Q: What is the target, and where does the binder sit on it? These are the starting sequences.

Target: MGKLSKLGFLINPNGNMPKGDIKSKNIEFDFLGLLIETKDGEENTFNGAIKLDEGSIYVEKRSRLNGKVKDSFDIDYDDINQDDIQRIADNRIQFNLADKNLLLKTLDDDMLNNFEYKLINKLTTGSFEIEEKSQLKEVILNIPEEIRKYHDLYKDGIITEEEFENKKKELLNS

Binder: SNETPEERRRRERREKMKKEVMRDAAMLFKKMEDVKRRFFSGEITLAEAMVEMQSLNYLLAYADLAMEELSA

Folding the sequences together gives this model.
Amino acid sequence: MGKLSKLGFLINPNGNMPKGDIKSKNIEFDFLGLLIETKDGEENTFNGAIKLDEGSIYVEKRSRLNGKVKDSFDIDYDDINQDDIQRIADNRIQFNLADKNLLLKTLDDDMLNNFEYKLINKLTTGSFEIEEKSQLKEVILNIPEEIRKYHDLYKDGIITEEEFENKKKELLNS
Amino acid sequence: SNETPEERRRRERREKMKKEVMRDAAMLFKKMEDVKRRFFSGEITLAEAMVEMQSLNYLLAYADLAMEELSA
């Protein structure tokens, strides 16, 4: 907890900052945190909220004083590549766009992890390479690991010994 | 080593922004004092005061994040 925020918890003796979002706002947003926009040599800070919509990334630039939206814009998924997004720390992601850079910094690393995962999926939805990599990785993690999984199911009583031996035989004869 | 003109301009912009963040934080503290005053005078309930204070504290936490970043 930062120095400025410690003074504010006196009415709330359990004093933890609310997890997720500012109360009464924006449960549906995928990112909540600091947004620093660098455009045309100007650097400006906002409280940021980002929603990964079906066709675009919706970005709100909110007031530091009251959380109200000062400006908003969309980034079309077609205008951004995976290489334009860089995780630069556990709590920081940078977007390198054509006309500006956005630095996202958060209080919640788990939310940032989920946001990044969803964003990458949106940028690569329908990509054969990612789906193929996942399938190939599963196959390459290979037959001994598959056999171990089925052995564990047998040990846990979920499948019979016969079912395990039949599946083992199947995997070894492929 | 000596700062380039471009590095100096970036540093000056960050210092300006730090001043703005600190000015905004000071206003948030003023709002917190007003919430305390309204609660102790009976204008608002404890529950209402806690909601307002929690929101202001969240905004101050973002100001902390900004000061950390601008000071890096």

A: It is a SHOCT domain-containing protein from Methanobrevibacter. The 72-residue minibinder lays two helices across the target's strands and its loop bearing Arg64 and Leu65. All structures and outcomes here are computed predictions, so real binding may differ.

Q: With that binder as the template, what does p.Arg13Val/p.Met17Ser do?

A: This mutant is predicted to bind far more weakly. In helix 1, Arg13 hydrogen-bonds to the backbone of target Gly41, and Met17 rests on target Asn44. The shorter replacements probably cannot reach those partners.

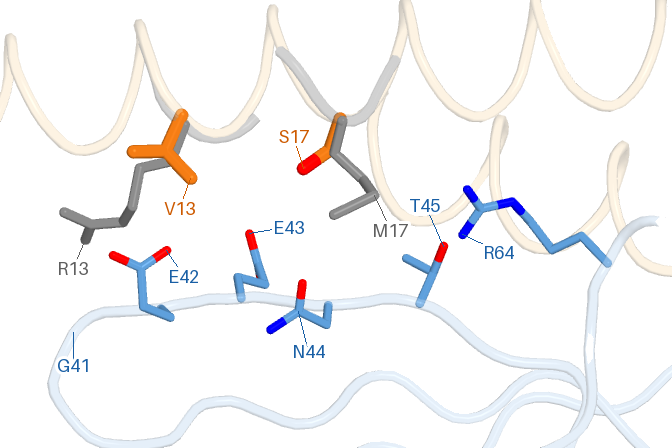
Substitutions p.Arg13Val/p.Met17Ser near target Gly41 and Asn44, with old side chains gray, new ones orange and target residues blue. In every panel, a dashed line is a polar contact in that particular model; a bond that most other predictions lack is treated as absent in the text.

Q: And p.Glu20Met/p.Leu59Asp?

A: Much weaker binding is predicted. Binder Glu20 only grazes target Arg64, while Leu59 in helix 2 lies against target Asn66. Burying aspartate's charge there could be costly, though either substitution may be responsible.

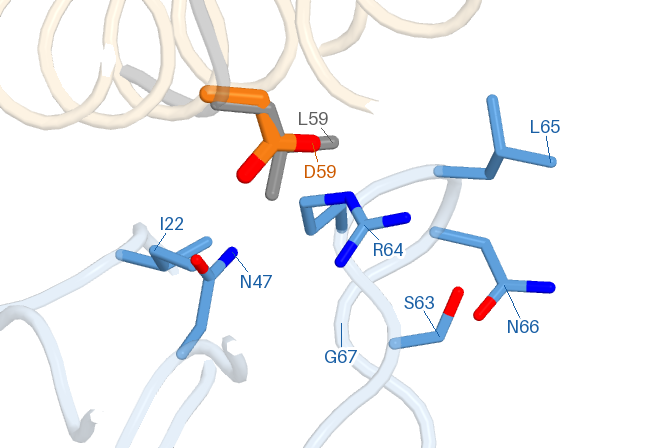
Substitution p.Leu59Asp beside target Asn66.

Q: What about p.Arg13Leu/p.Leu70His?

A: It too is expected to bind far more weakly. Leucine cannot make arginine's side-chain hydrogen bond to target Gly41, and histidine puts a polar ring where Leu70 meets target Thr45. Both could matter.

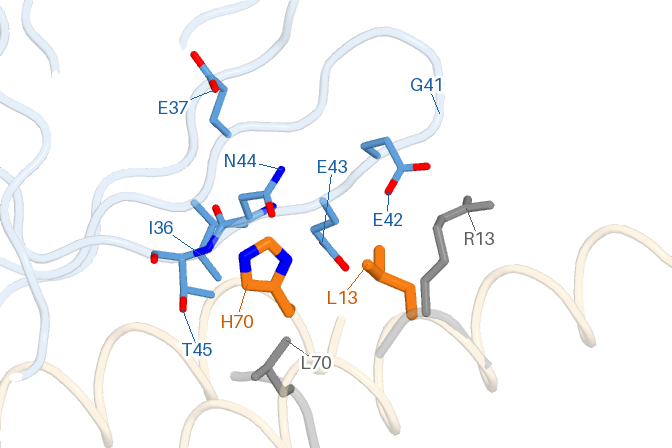
Substitutions p.Arg13Leu/p.Leu70His near target Gly41, Glu42 and Thr45.

Q: How does p.Asp24Gly/p.Leu65Phe fare?

A: Predicted binding weakens sharply. Glycine gives up Asp24's salt bridge to target Arg64 and may loosen helix 1. Phenylalanine adds bulk where binder Leu65 fits against target Leu34, Lys105 and Leu107.

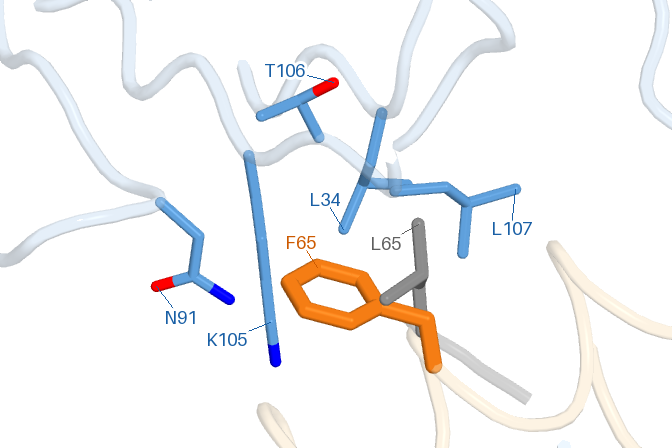
Substitution p.Leu65Phe among target Leu34, Lys105 and Leu107.

Q: What happens with p.Lys31Met/p.Tyr58His?

A: The model has it binding much more weakly. Methionine cannot donate Lys31's hydrogen bond to the backbone of target Leu65, and histidine offers less surface than Tyr58 to target Pro18 and Ile22.

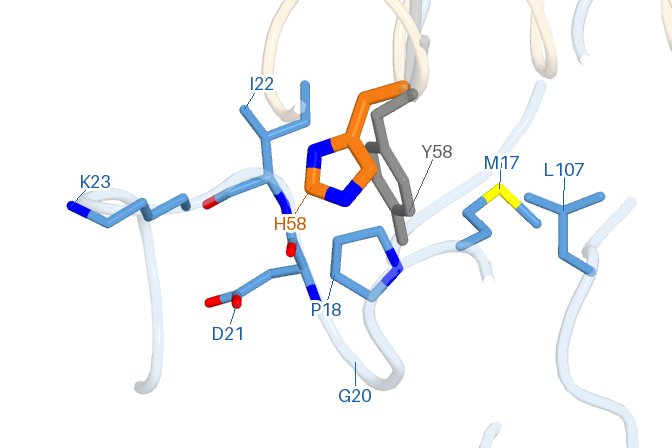
Substitution p.Tyr58His near target Pro18 and Ile22.

Q: And p.Met32Lys/p.Ala72Gln?

A: This mutant is predicted to bind more tightly and becomes the template. Neither old residue has a stable partner, whereas Lys32 forms a salt bridge with target Asp156 and the terminal Gln72 hydrogen-bonds to target Arg92. The binder also shifts, bringing its Lys36 and Phe39 onto target Ile158. The gain may come from this added anchoring, but neither substitution can be credited alone.

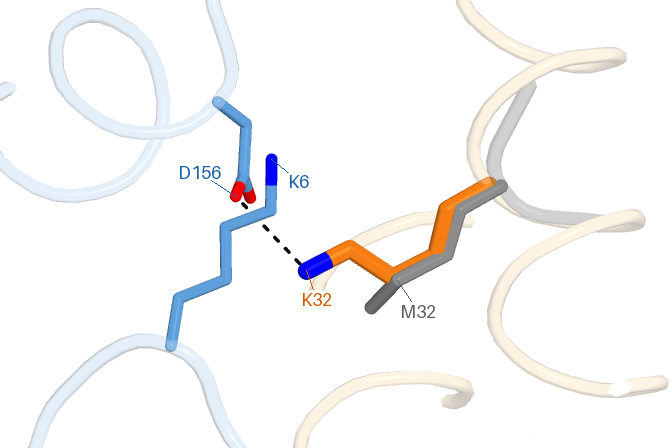
Substitution p.Met32Lys with target Lys6 and Asp156.

Q: What does p.Phe29Val/p.Ser55Gln do?

A: Predicted binding is essentially unchanged, so the template stays. Valine loses Phe29's contact with target Leu4, and Gln55 merely brushes target Met17 where serine had no lasting partner. The Leu4 contact seems dispensable.

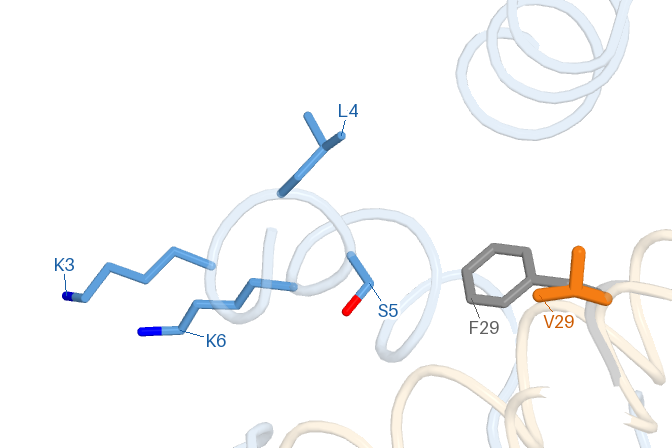
Substitution p.Phe29Val beside target Leu4.

Q: How about p.Leu46Tyr/p.Met67Gly?

A: It is computed to bind far more weakly. Binder Leu46 only skims target Tyr150, Leu153, Ile158 and Ile159, and Met67 has no consistent partner, so contacts explain little. Tyrosine might crowd that patch, or glycine destabilize helix 2.

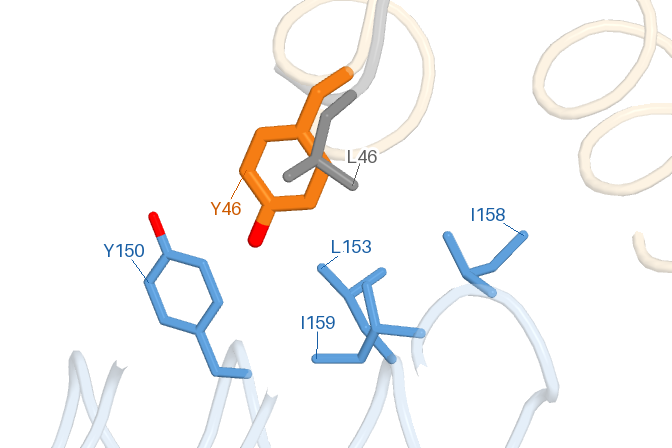
Substitution p.Leu46Tyr near target Tyr150, Leu153, Ile158 and Ile159.

Q: And p.Leu28Gln/p.Phe29Tyr?

A: The prediction is much weaker binding. Glutamine makes Leu28's hydrophobic contact with target Leu65 polar, while tyrosine adds a hydroxyl near target Leu4. Their effects cannot be separated.

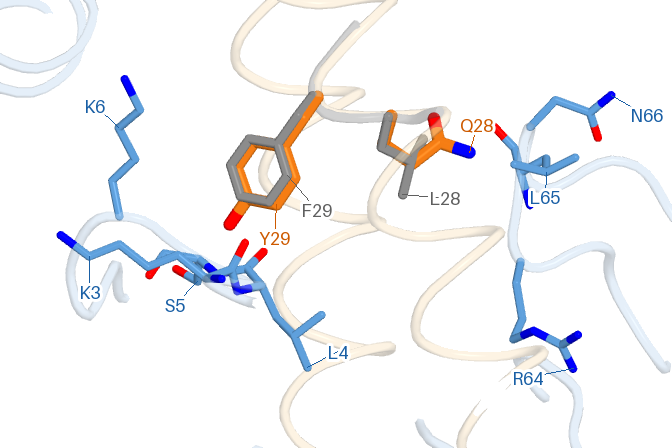
Substitutions p.Leu28Gln/p.Phe29Tyr near target Leu65 and Leu4.

Q: What does p.Leu65Phe do alone?

A: By itself, it is predicted to make the binder hold far more weakly. The template's leucine nestles among target Leu34, Lys105, Thr106 and Leu107, a space that probably cannot take a rigid ring. That could also account for the earlier result with p.Asp24Gly.

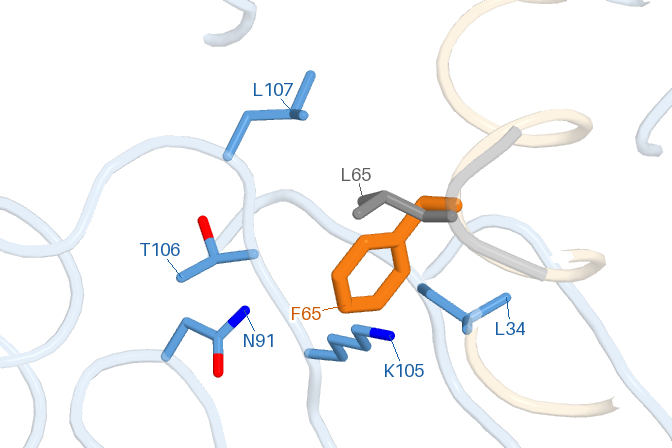
Substitution p.Leu65Phe with target Leu34, Lys105, Thr106 and Leu107.

Q: And p.Phe29Asp?

A: Tighter binding is predicted, making this the new template. Aspartate drops the contact with target Leu4 without finding a steady partner, and binder Arg23 no longer sits near the like-charged target Arg64. The valine mutant also loses Leu4 but gains nothing, so negative charge may be what helps near target Lys3 and Lys6, although no salt bridge appears.

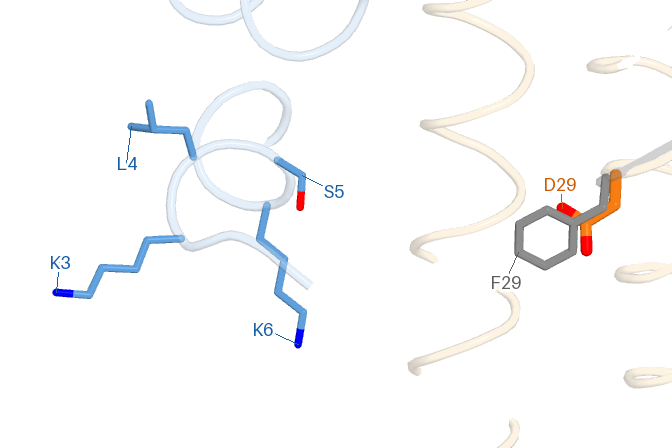
Substitution p.Phe29Asp near target Lys3, Leu4 and Lys6.

Q: What comes of p.Asp24Trp/p.Lys31Leu?

A: This mutant is expected to bind much more weakly. Bulky, neutral tryptophan cannot keep Asp24's salt bridge to target Arg64. Binder Lys31 has only a glancing contact with target Leu65 here, but its replacement may contribute.

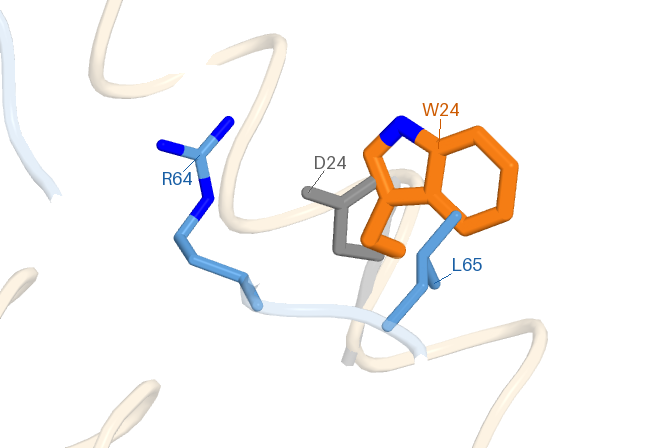
Substitution p.Asp24Trp beside target Arg64 and Leu65.

Q: And p.Met17His/p.Tyr58Phe?

A: Modelled binding is far weaker. Binder Met17 lies along target Glu43 and Asn44, and Tyr58 against target Phe9, Pro13 and Asn16 through Pro18. Histidine may fit less readily than flexible methionine, or tyrosine's hydroxyl may matter; the contacts leave this open.

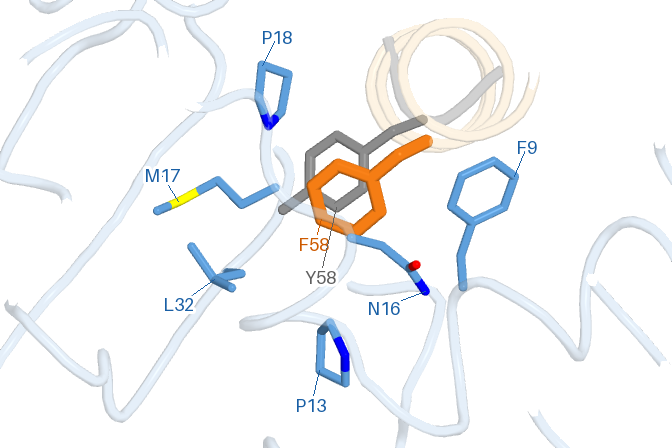
Substitution p.Tyr58Phe among target Phe9, Pro13 and Pro18.

Q: How does p.Phe39Val/p.Tyr62Leu fare?

A: It is predicted to bind more tightly and takes over as template. Val39 retains the contact with target Ile158. Leu62 stays against target Gly33 and Asn47, though tyrosine's hydrogen bonds to the target backbone disappear. Elsewhere, binder Lys31 regains its hydrogen bond to target Leu65, and binder Leu46 settles onto target Ile159. The smaller side chains may together let the helices seat better.

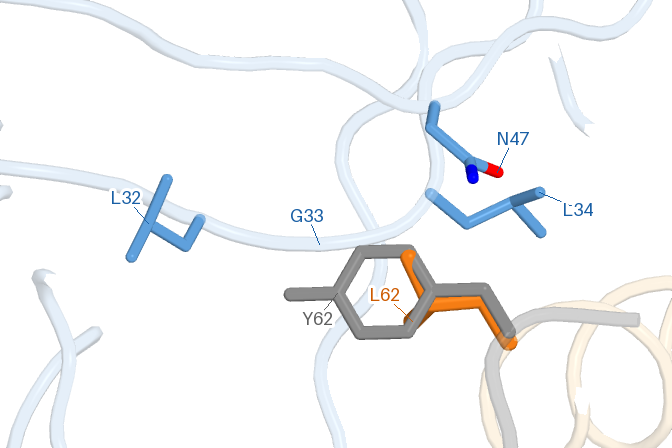
Substitution p.Tyr62Leu beside target Leu32, Gly33 and Asn47.

Q: What about p.Glu20Tyr/p.Leu62Lys?

A: Binding is predicted to weaken greatly. Tyrosine removes the salt bridge that Glu20 now makes with target Arg64, and lysine brings a charge where Leu62 covers target Gly33 and Asn47, perhaps burying it unpaired.

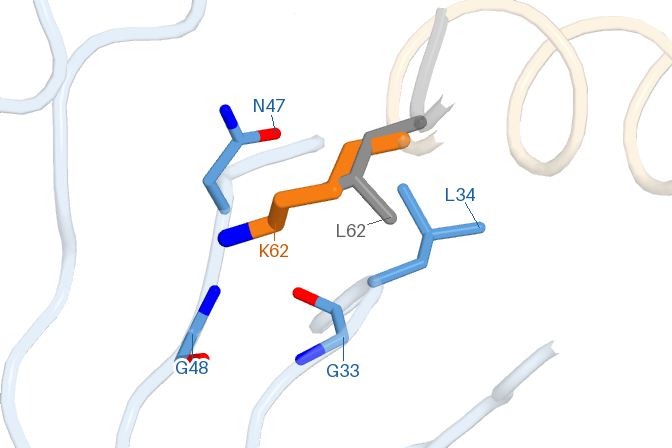
Substitution p.Leu62Lys near target Gly33 and Asn47.

Q: Which design comes out best overall?

A: The one carrying p.Phe29Asp/p.Met32Lys/p.Phe39Val/p.Tyr62Leu/p.Ala72Gln. It is predicted to bind far more tightly than the starting binder, with a confidently modelled interface.

Its sequence: SNETPEERRRRERREKMKKEVMRDAAMLDKKKEDVKRRVFSGEITLAEAMVEMQSLNYLLALADLAMEELSQ

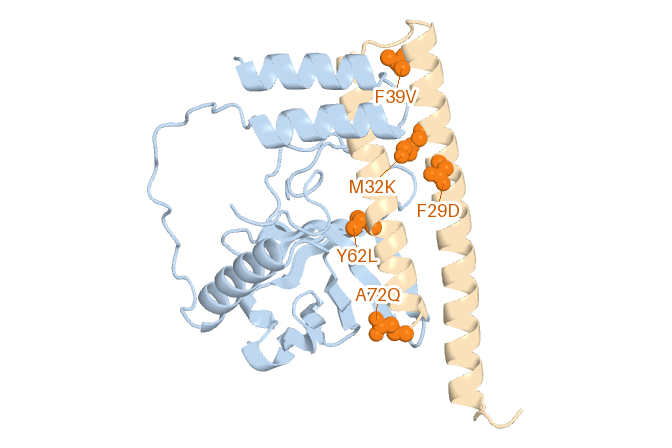
The final complex, with the target pale blue, the binder pale orange and the substituted side chains as orange spheres.

Q: So what does this target want from a binder?

A: On helix 1, the predictions favor acidic residues at 20 and 24 facing target Arg64, hydrophobic ones at 27 and 28 against target Leu65, and lysine at 31 for that residue's backbone. Lysines at 32 and 36 engage target Asp156, valine at 39 suffices for target Ile158, and aspartate is preferred at 29.

On helix 2, they favor leucines at 46, 59, 62 and 65 for packing, tyrosine at 58, which ends up hydrogen-bonded to the backbone of target Gly33, and glutamate at 69 paired with target Lys105.

The clearest thing to avoid is phenylalanine at binder position 65. Paired substitutions also argue, less directly, against replacing binder Arg13, putting glycine in the helices, removing the acids facing target Arg64, or placing charges at binder positions 59 and 62.